Engineer: The target is a DUF3237 domain-containing protein from Pseudomonas.

Target sequence: METLQLHKMLTVHLHIDEPQSLCRPHQGKRRSGEIRGGEFHGERLQGRVLAGGSLFLVPQDDNLARFSLYYTLMTDDGIKIDVVGEGLVAVDGTDQAPLTEAYCRCTCSTQFSVPSGDHDYLQRNLYIGGVNIKAGDTSMRFSIFQVNQI

Starting minibinder: SREYEKQNKIVIAFFYAGLMDNDEMYNKLNQYFLDIHAAMKAGDYKKAAEIAGEALAEAQKYYEEAPEETKGDFERLFQIVQELKEELEALA

Backbone model:
Amino acid sequence: METLQLHKMLTVHLHIDEPQSLCRPHQGKRRSGEIRGGEFHGERLQGRVLAGGSLFLVPQDDNLARFSLYYTLMTDDGIKIDVVGEGLVAVDGTDQAPLTEAYCRCTCSTQFSVPSGDHDYLQRNLYIGGVNIKAGDTSMRFSIFQVNQI
Amino acid sequence: SREYEKQNKIVIAFFYAGLMDNDEMYNKLNQYFLDIHAAMKAGDYKKAAEIAGEALAEAQKYYEEAPEETKGDFERLFQIVQELKEELEALA
Repeated sequence: METLQLHKMLTVHLHIDEPQSLCRPHQGKRRSGEIRGGEFHGERLQGRVLAGGSLFLVPQDDNLARFSLYYTLMTDDGIKIDVVGEGLVAVDGTDQAPLTEAYCRCTCSTQFSVPSGDHDYLQRNLYIGGVNIKAGDTSMRFSIFQVNQI
Repeated sequence: SREYEKQNKIVIAFFYAGLMDNDEMYNKLNQYFLDIHAAMKAGDYKKAAEIAGEALAEAQKYYEEAPEETKGDFERLFQIVQELKEELEALA
């Protein structure tokens, strides 16, 4: 019997205006956002998120939207890592509820582009990301998992 | 399909433990979930159920100190691991 282990490799804090608005994809008409920066830490690397990244949102139905993330990490040892996330926003509740009651789950595939060196294992493994967004959040706190077969 | 249900619960447990903002707890629970899987692979369902009970007890220590707004996520994790434990006990 074999299964998957989701091994948490990174926690990434993305600074995005009004993260809870992602939980109302039809109400706010927002289809894009800027990632203004952030920080990350993990088992093997840490650093900051560069400003200028992007988020795009495409509503699918009342409780579901597709999203894409594009951002760059700068490691403490000076390496730039480009990140692409693509996935789904699943809304818990209705799209019409007030933002003060907002809750949704974002899950995505995650792909890294890294220079050859100490971090190129990020291109040799499969990654997924997840975050729960709720009212009061001021950033998106993504957990990024390496998918291991065990 | 009952094999897949148990495997699915382990994967979901890894996911929920990893979404919580507590690396110490995550590292301990990750090892418990790996050990549950290893016992199941060896066919030792009694041992797997015992390890699931230990994982629940460990997670409970962190629950008592957790912010109120995060306790729902803990309760989801408890439910998944408890269901797995009961299924393993039925196989033992």

Analyst: All structures and outcomes here are computed predictions, with nothing measured.

Engineer: The first mutant combines F15W and Y26D. The binder's Phe15 rests against target Leu6, Gly130 and Phe145, while its Tyr26 lies along target Lys8 and hydrogen-bonds to the backbone of Leu6 and Lys8. What happens?

Analyst: The pair comes out far behind the start in the prediction, with no reliable binding arrangement. Tryptophan may be too bulky, or aspartate too short and charged, but their effects can't be separated.

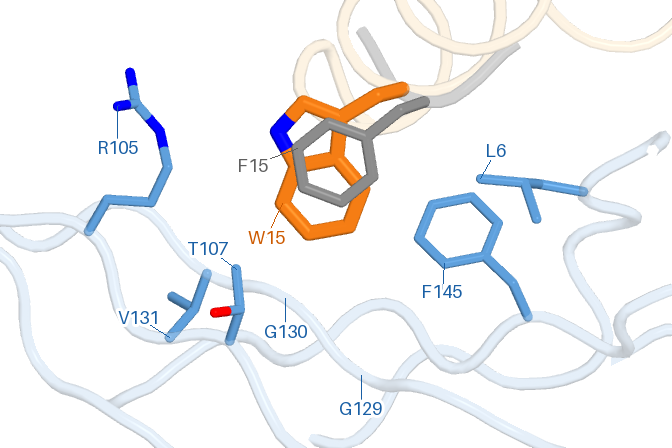
F15W laid onto the earlier pose near target Leu6, Gly130 and Phe145, with the old side chain gray, the new one orange and target residues blue. In every panel, a dashed line is a polar contact in that particular model; the description keeps to bonds found in a majority of the models.

Engineer: What about L34S? Leu34, on the binder's second helix, sits against target Gln5.

Analyst: The calculation strongly disfavors it and finds no convincing complex. Serine is probably too small and polar to replace leucine's packing.

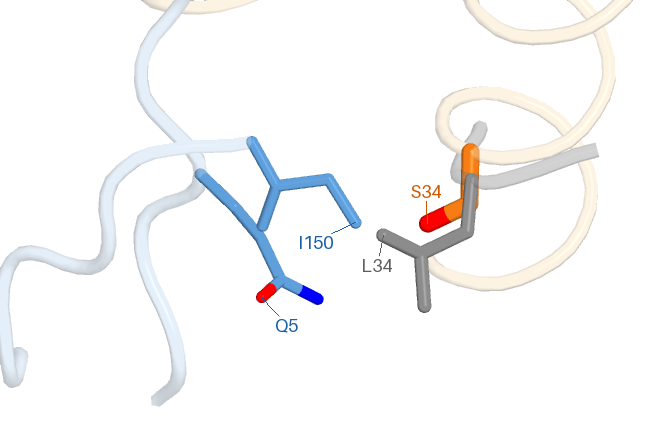
L34S beside target Gln5 and Ile150.

Engineer: And G18F? Gly18, in the binder's first helix, hydrogen-bonds through its backbone to target Lys8 and Ser143.

Analyst: It falls far behind in the prediction, with its placement uncertain. The backbone likely approaches the target's strands too closely to leave room for a ring.

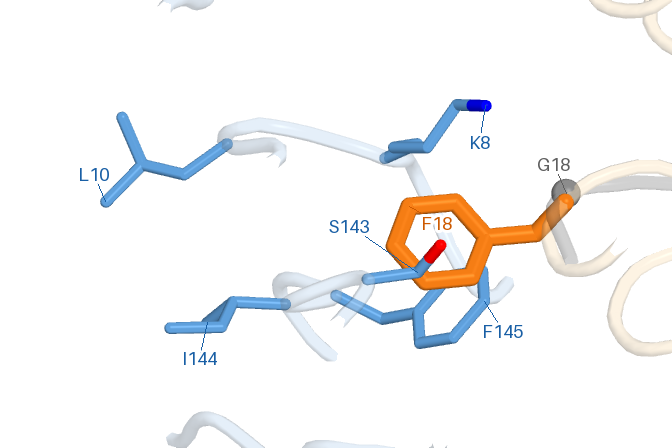
G18F laid onto the earlier pose near target Lys8, Ser143 and Phe145.

Engineer: How does L34F fare, enlarging the leucine that meets target Gln5?

Analyst: It is heavily disfavored by the calculation, and no dependable pose emerges. Since serine also loses, the site seems to need a nonpolar side chain of moderate size.

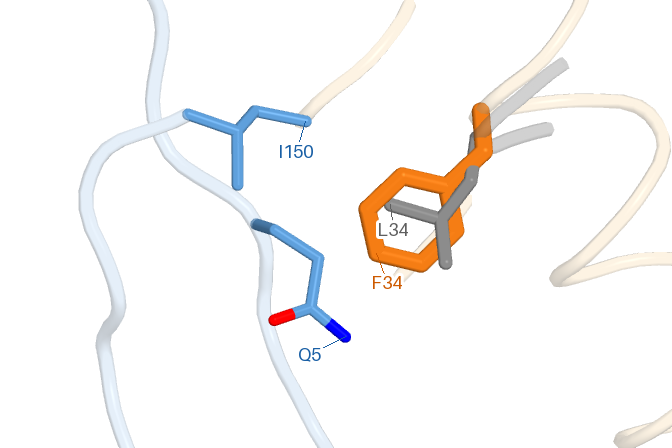
L34F beside target Gln5 and Ile150.

Engineer: Next is L19M. Leu19 ends the binder's first helix, touching target Gly130 and Phe145 and making a backbone hydrogen bond to Arg141.

Analyst: This mutant comes out far ahead in the prediction and becomes the baseline. Met19 keeps those contacts and adds target Val131, perhaps because a longer, unbranched chain lies better across the strands. Elsewhere, binder Phe14 meets target Ile150, binder Glu69 meets target Tyr103, and binder Tyr26 hydrogen-bonds to target His7.

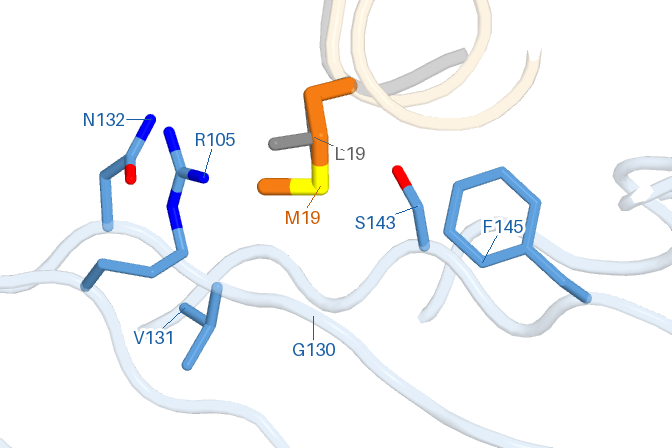
L19M among target Gly130, Val131 and Phe145.

Engineer: What does Y26F do? Binder Tyr26 now hydrogen-bonds to target His7 and the Lys8 backbone, and leans on Lys8.

Analyst: The prediction puts it far behind the baseline, without a trustworthy pose. Only the hydroxyl is removed, which suggests its hydrogen bonding helps anchor the binder.

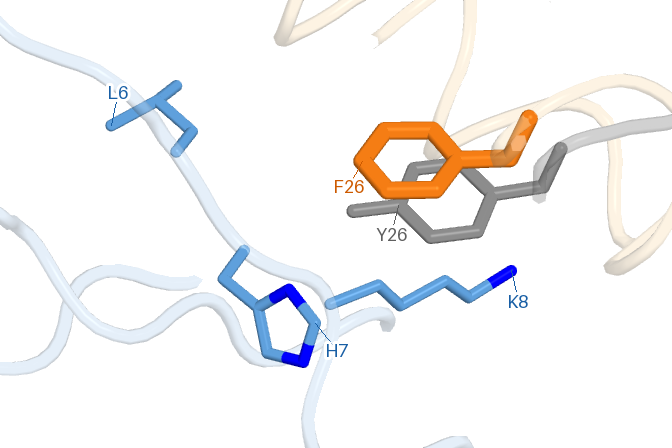
Y26F beside target Leu6, His7 and Lys8.

Engineer: And H37T? His37, on the binder's second helix, touches target Glu2, Thr3 and Ile150.

Analyst: It comes out about level in the prediction, so histidine stays. Thr37 retains only the Ile150 contact, while binder Lys41 gains a hydrogen bond to that residue's backbone, possibly compensating.

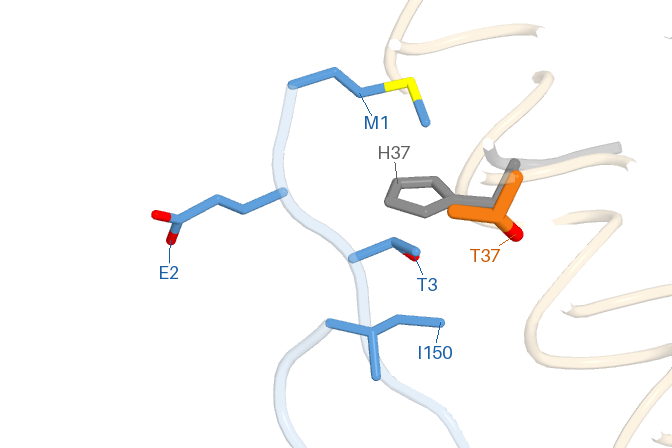
H37T near target Glu2, Thr3 and Ile150.

Engineer: E69F changes the glutamate on the binder's fourth helix that meets target Tyr103. How does it compare?

Analyst: The calculation disfavors it. Phe69 lies against target Glu101 and Lys134 instead, while binder Glu3 and Gln7 lose target Met1 and binder Tyr26 loses its bond to target His7. Those charged neighbors may suit a hydrophobic ring poorly.

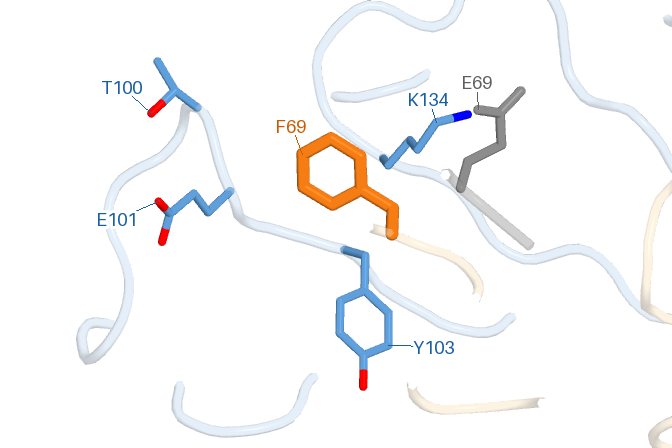
E69F near target Glu101, Tyr103 and Lys134.

Engineer: What about Y16Q? Tyr16, on the binder's first helix, only grazes target Arg105.

Analyst: It comes out behind in the prediction. Gln16 hardly reaches the arginine either. Binder Phe15 gains target Ile128 and Gly129, and binder Tyr26 bonds to the target's Leu6 backbone, but binder Gln7 loses target Thr3 and binder Phe14 loses target Gln5 and Leu6. The helix may be settling less favorably.

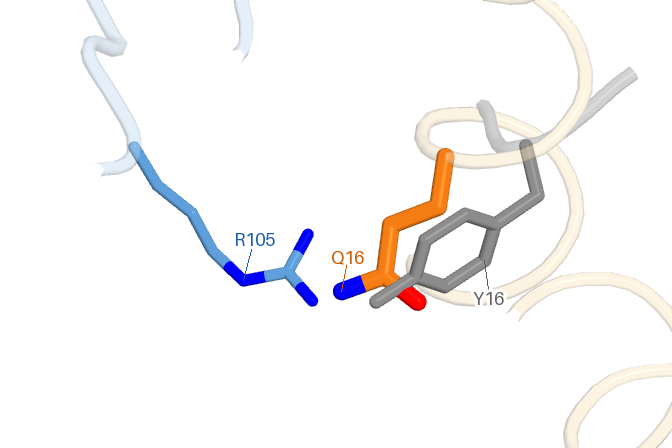
Y16Q beside target Arg105.

Engineer: Take K6L with M40I. In the binder, Lys6 on the first helix has no lasting target contact, and Met40 on the second touches target Met1.

Analyst: The pair is favored by the calculation, and both mutations join the baseline. Binder Leu6 brushes target Met1, Ile40 keeps its contact there, and binder Gln7 gains a backbone hydrogen bond to target Thr3. A more hydrophobic setting for Met1 may help, though neither mutation can be credited alone.

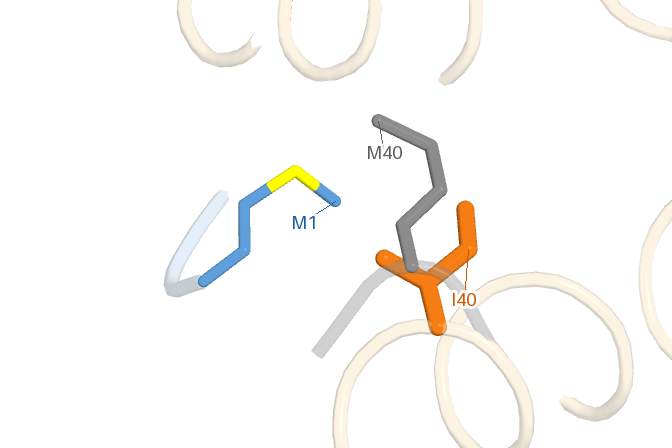
M40I beside target Met1.

Engineer: And H37G? Binder His37 now hydrogen-bonds to the target's Met1 backbone and rests against Thr3 and Ile150.

Analyst: That lands far behind in the prediction. Gly37 holds no stable contact, and binder Gln7, Phe14 and Tyr26 lose links to target Thr3, Ile150 and His7, respectively. Since threonine is tolerated, the position probably needs some side chain for packing or helix stability.

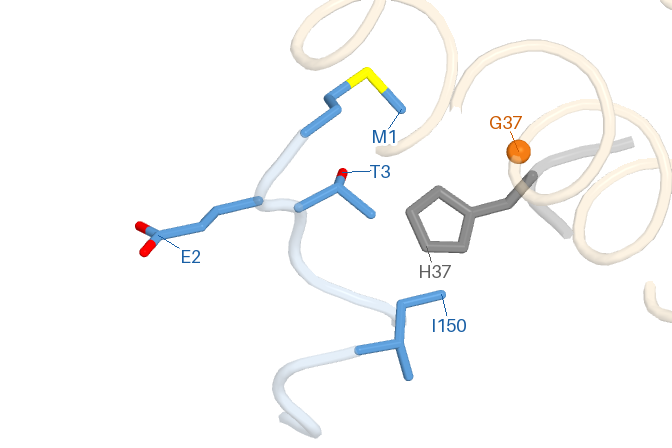
H37G near target Met1, Thr3 and Ile150.

Engineer: How about L6Y, replacing the binder leucine that brushes target Met1?

Analyst: Tyrosine is disfavored by the calculation. It makes no persistent target contact, but so small a change in contacts doesn't clearly explain the result.

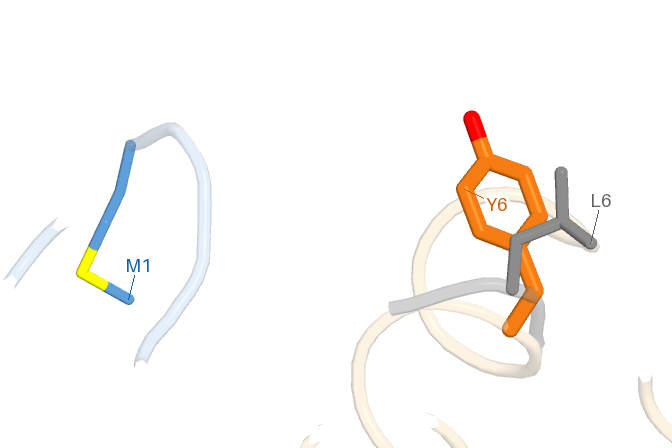
L6Y near target Met1.

Engineer: Consider F15Y with D21K. Binder Phe15 touches target Leu6 and Phe145, and Asp21, in the loop after the binder's first helix, touches target Arg141.

Analyst: Together they come out far behind in the prediction, with no credible docking. The hydroxyl may be unwelcome in a nonpolar patch, or lysine may repel the arginine. Either could be responsible.

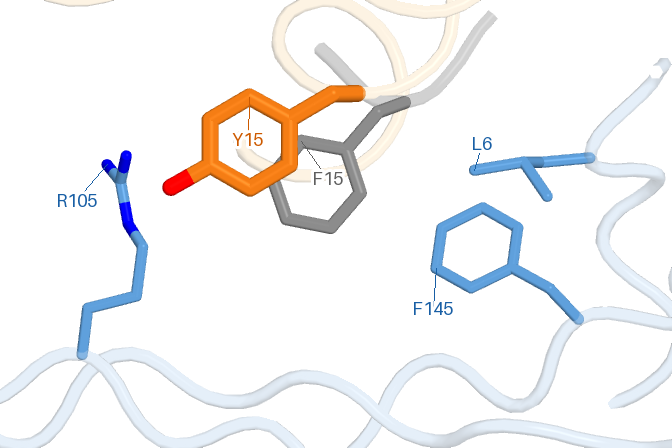
F15Y laid onto the earlier pose near target Leu6, Arg105 and Phe145.

Engineer: What does Y16N give? Binder Tyr16 still only skims target Arg105.

Analyst: The calculation favors it, making this the new baseline. Asn16 hydrogen-bonds to Arg105 and binder Leu6 settles against target Met1, although binder Tyr26 loses its bond to target His7. Given glutamine's result, the shorter amide probably places its hydrogen-bonding group better.

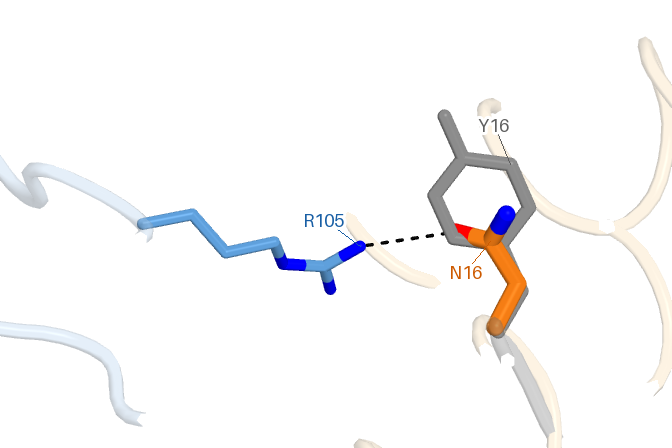
Y16N beside target Arg105.

Engineer: And Y26L? Binder Tyr26 still lies along target Lys8 and hydrogen-bonds to its backbone.

Analyst: It ends up far behind in the prediction, with no well-defined pose. Like phenylalanine, leucine can't make that bond, so hydrophobic packing alone appears insufficient.

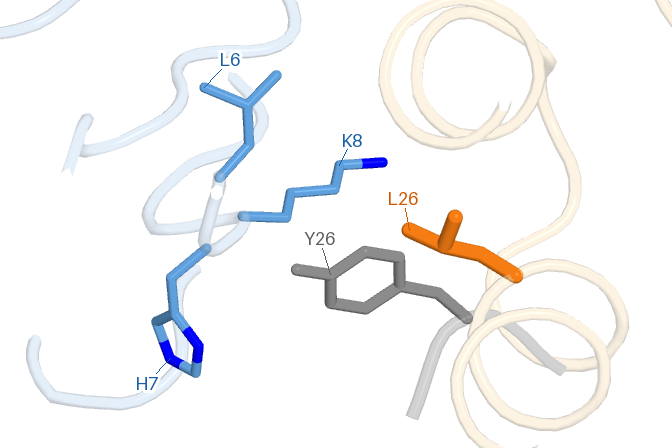
Y26L beside target Leu6, His7 and Lys8.

Engineer: What of V11A with M20D? Val11, on the binder's first helix, contacts target Leu4 and Leu6. Met20, in the binder's loop, makes a backbone hydrogen bond to target Lys8.

Analyst: This mutant is strongly disfavored by the calculation and can't be placed reliably. Alanine may leave a gap against the leucines, or aspartate may disturb the loop. The pair doesn't reveal which.

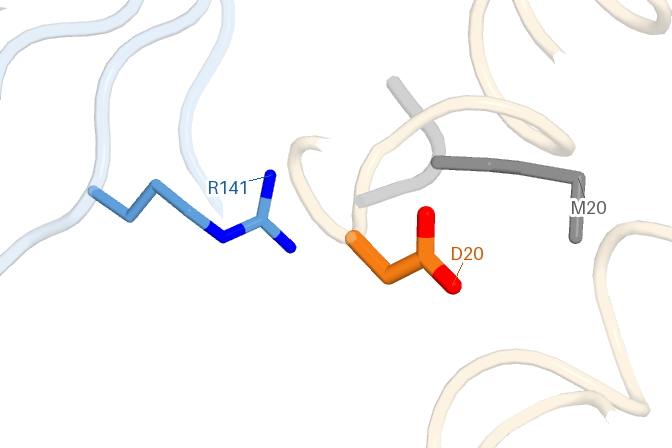
M20D laid onto the earlier pose near target Arg141.

Engineer: And Y26F with L34F? These replace the binder tyrosine bonded to the target's Lys8 backbone and the leucine against target Gln5.

Analyst: The prediction leaves them far behind, with the binding arrangement unresolved. That fits each mutation's result alone, and neither appears to rescue the other.

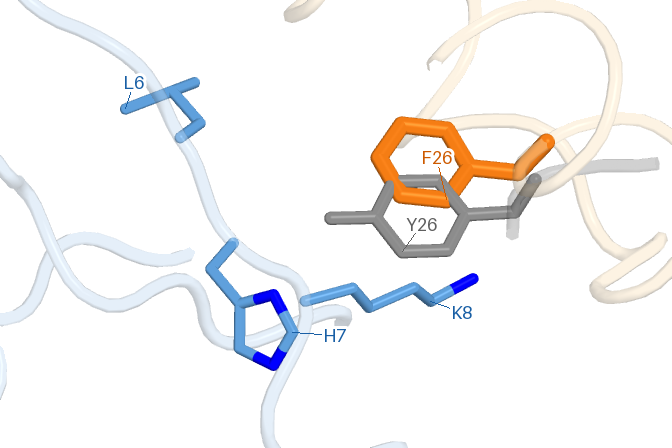
Y26F beside target Leu6, His7 and Lys8.

Engineer: Which design ranks best overall?

Analyst: The one carrying K6L, Y16N, L19M and M40I, which comes out far ahead of the start and has a confidently predicted interface.

Its sequence: SREYELQNKIVIAFFNAGMMDNDEMYNKLNQYFLDIHAAIKAGDYKKAAEIAGEALAEAQKYYEEAPEETKGDFERLFQIVQELKEELEALA

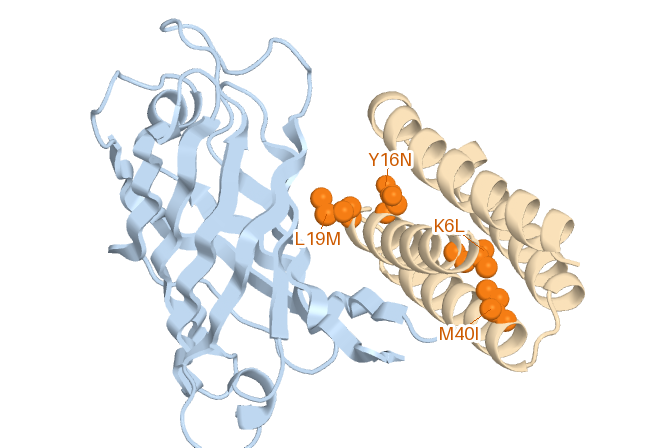
The whole final complex, with the target pale blue, the binder pale orange and side chains that differ from the start as orange spheres.

Engineer: So what does this target want from a binder?

Analyst: The predictions favor a hydrophobic helix face across the target's strands. Binder Val11, Phe14 and Phe15 together cover target Leu4, Leu6 and Phe145, and a flexible methionine at 19 reaches target Val131. Beside it, they favor keeping glycine at 18, where the backbone bonds to target Lys8 and Ser143.

Around that core, they favor precisely placed polar groups: tyrosine at 26 for the target's Lys8 backbone, and asparagine at 16 for target Arg105. Position 34 does best with leucine, and 37 accepts histidine or threonine. Leucine at 6 and isoleucine at 40 are favored as a pair around target Met1.

They argue against a ring at 18, losing the hydroxyl at 26, serine or phenylalanine at 34, and glycine at 37, and less strongly against tyrosine at 6, glutamine at 16 and phenylalanine at 69. Mutations at 11, 15, 20 and 21 appear only in disfavored pairs, so keeping those residues is the cautious reading of the predictions.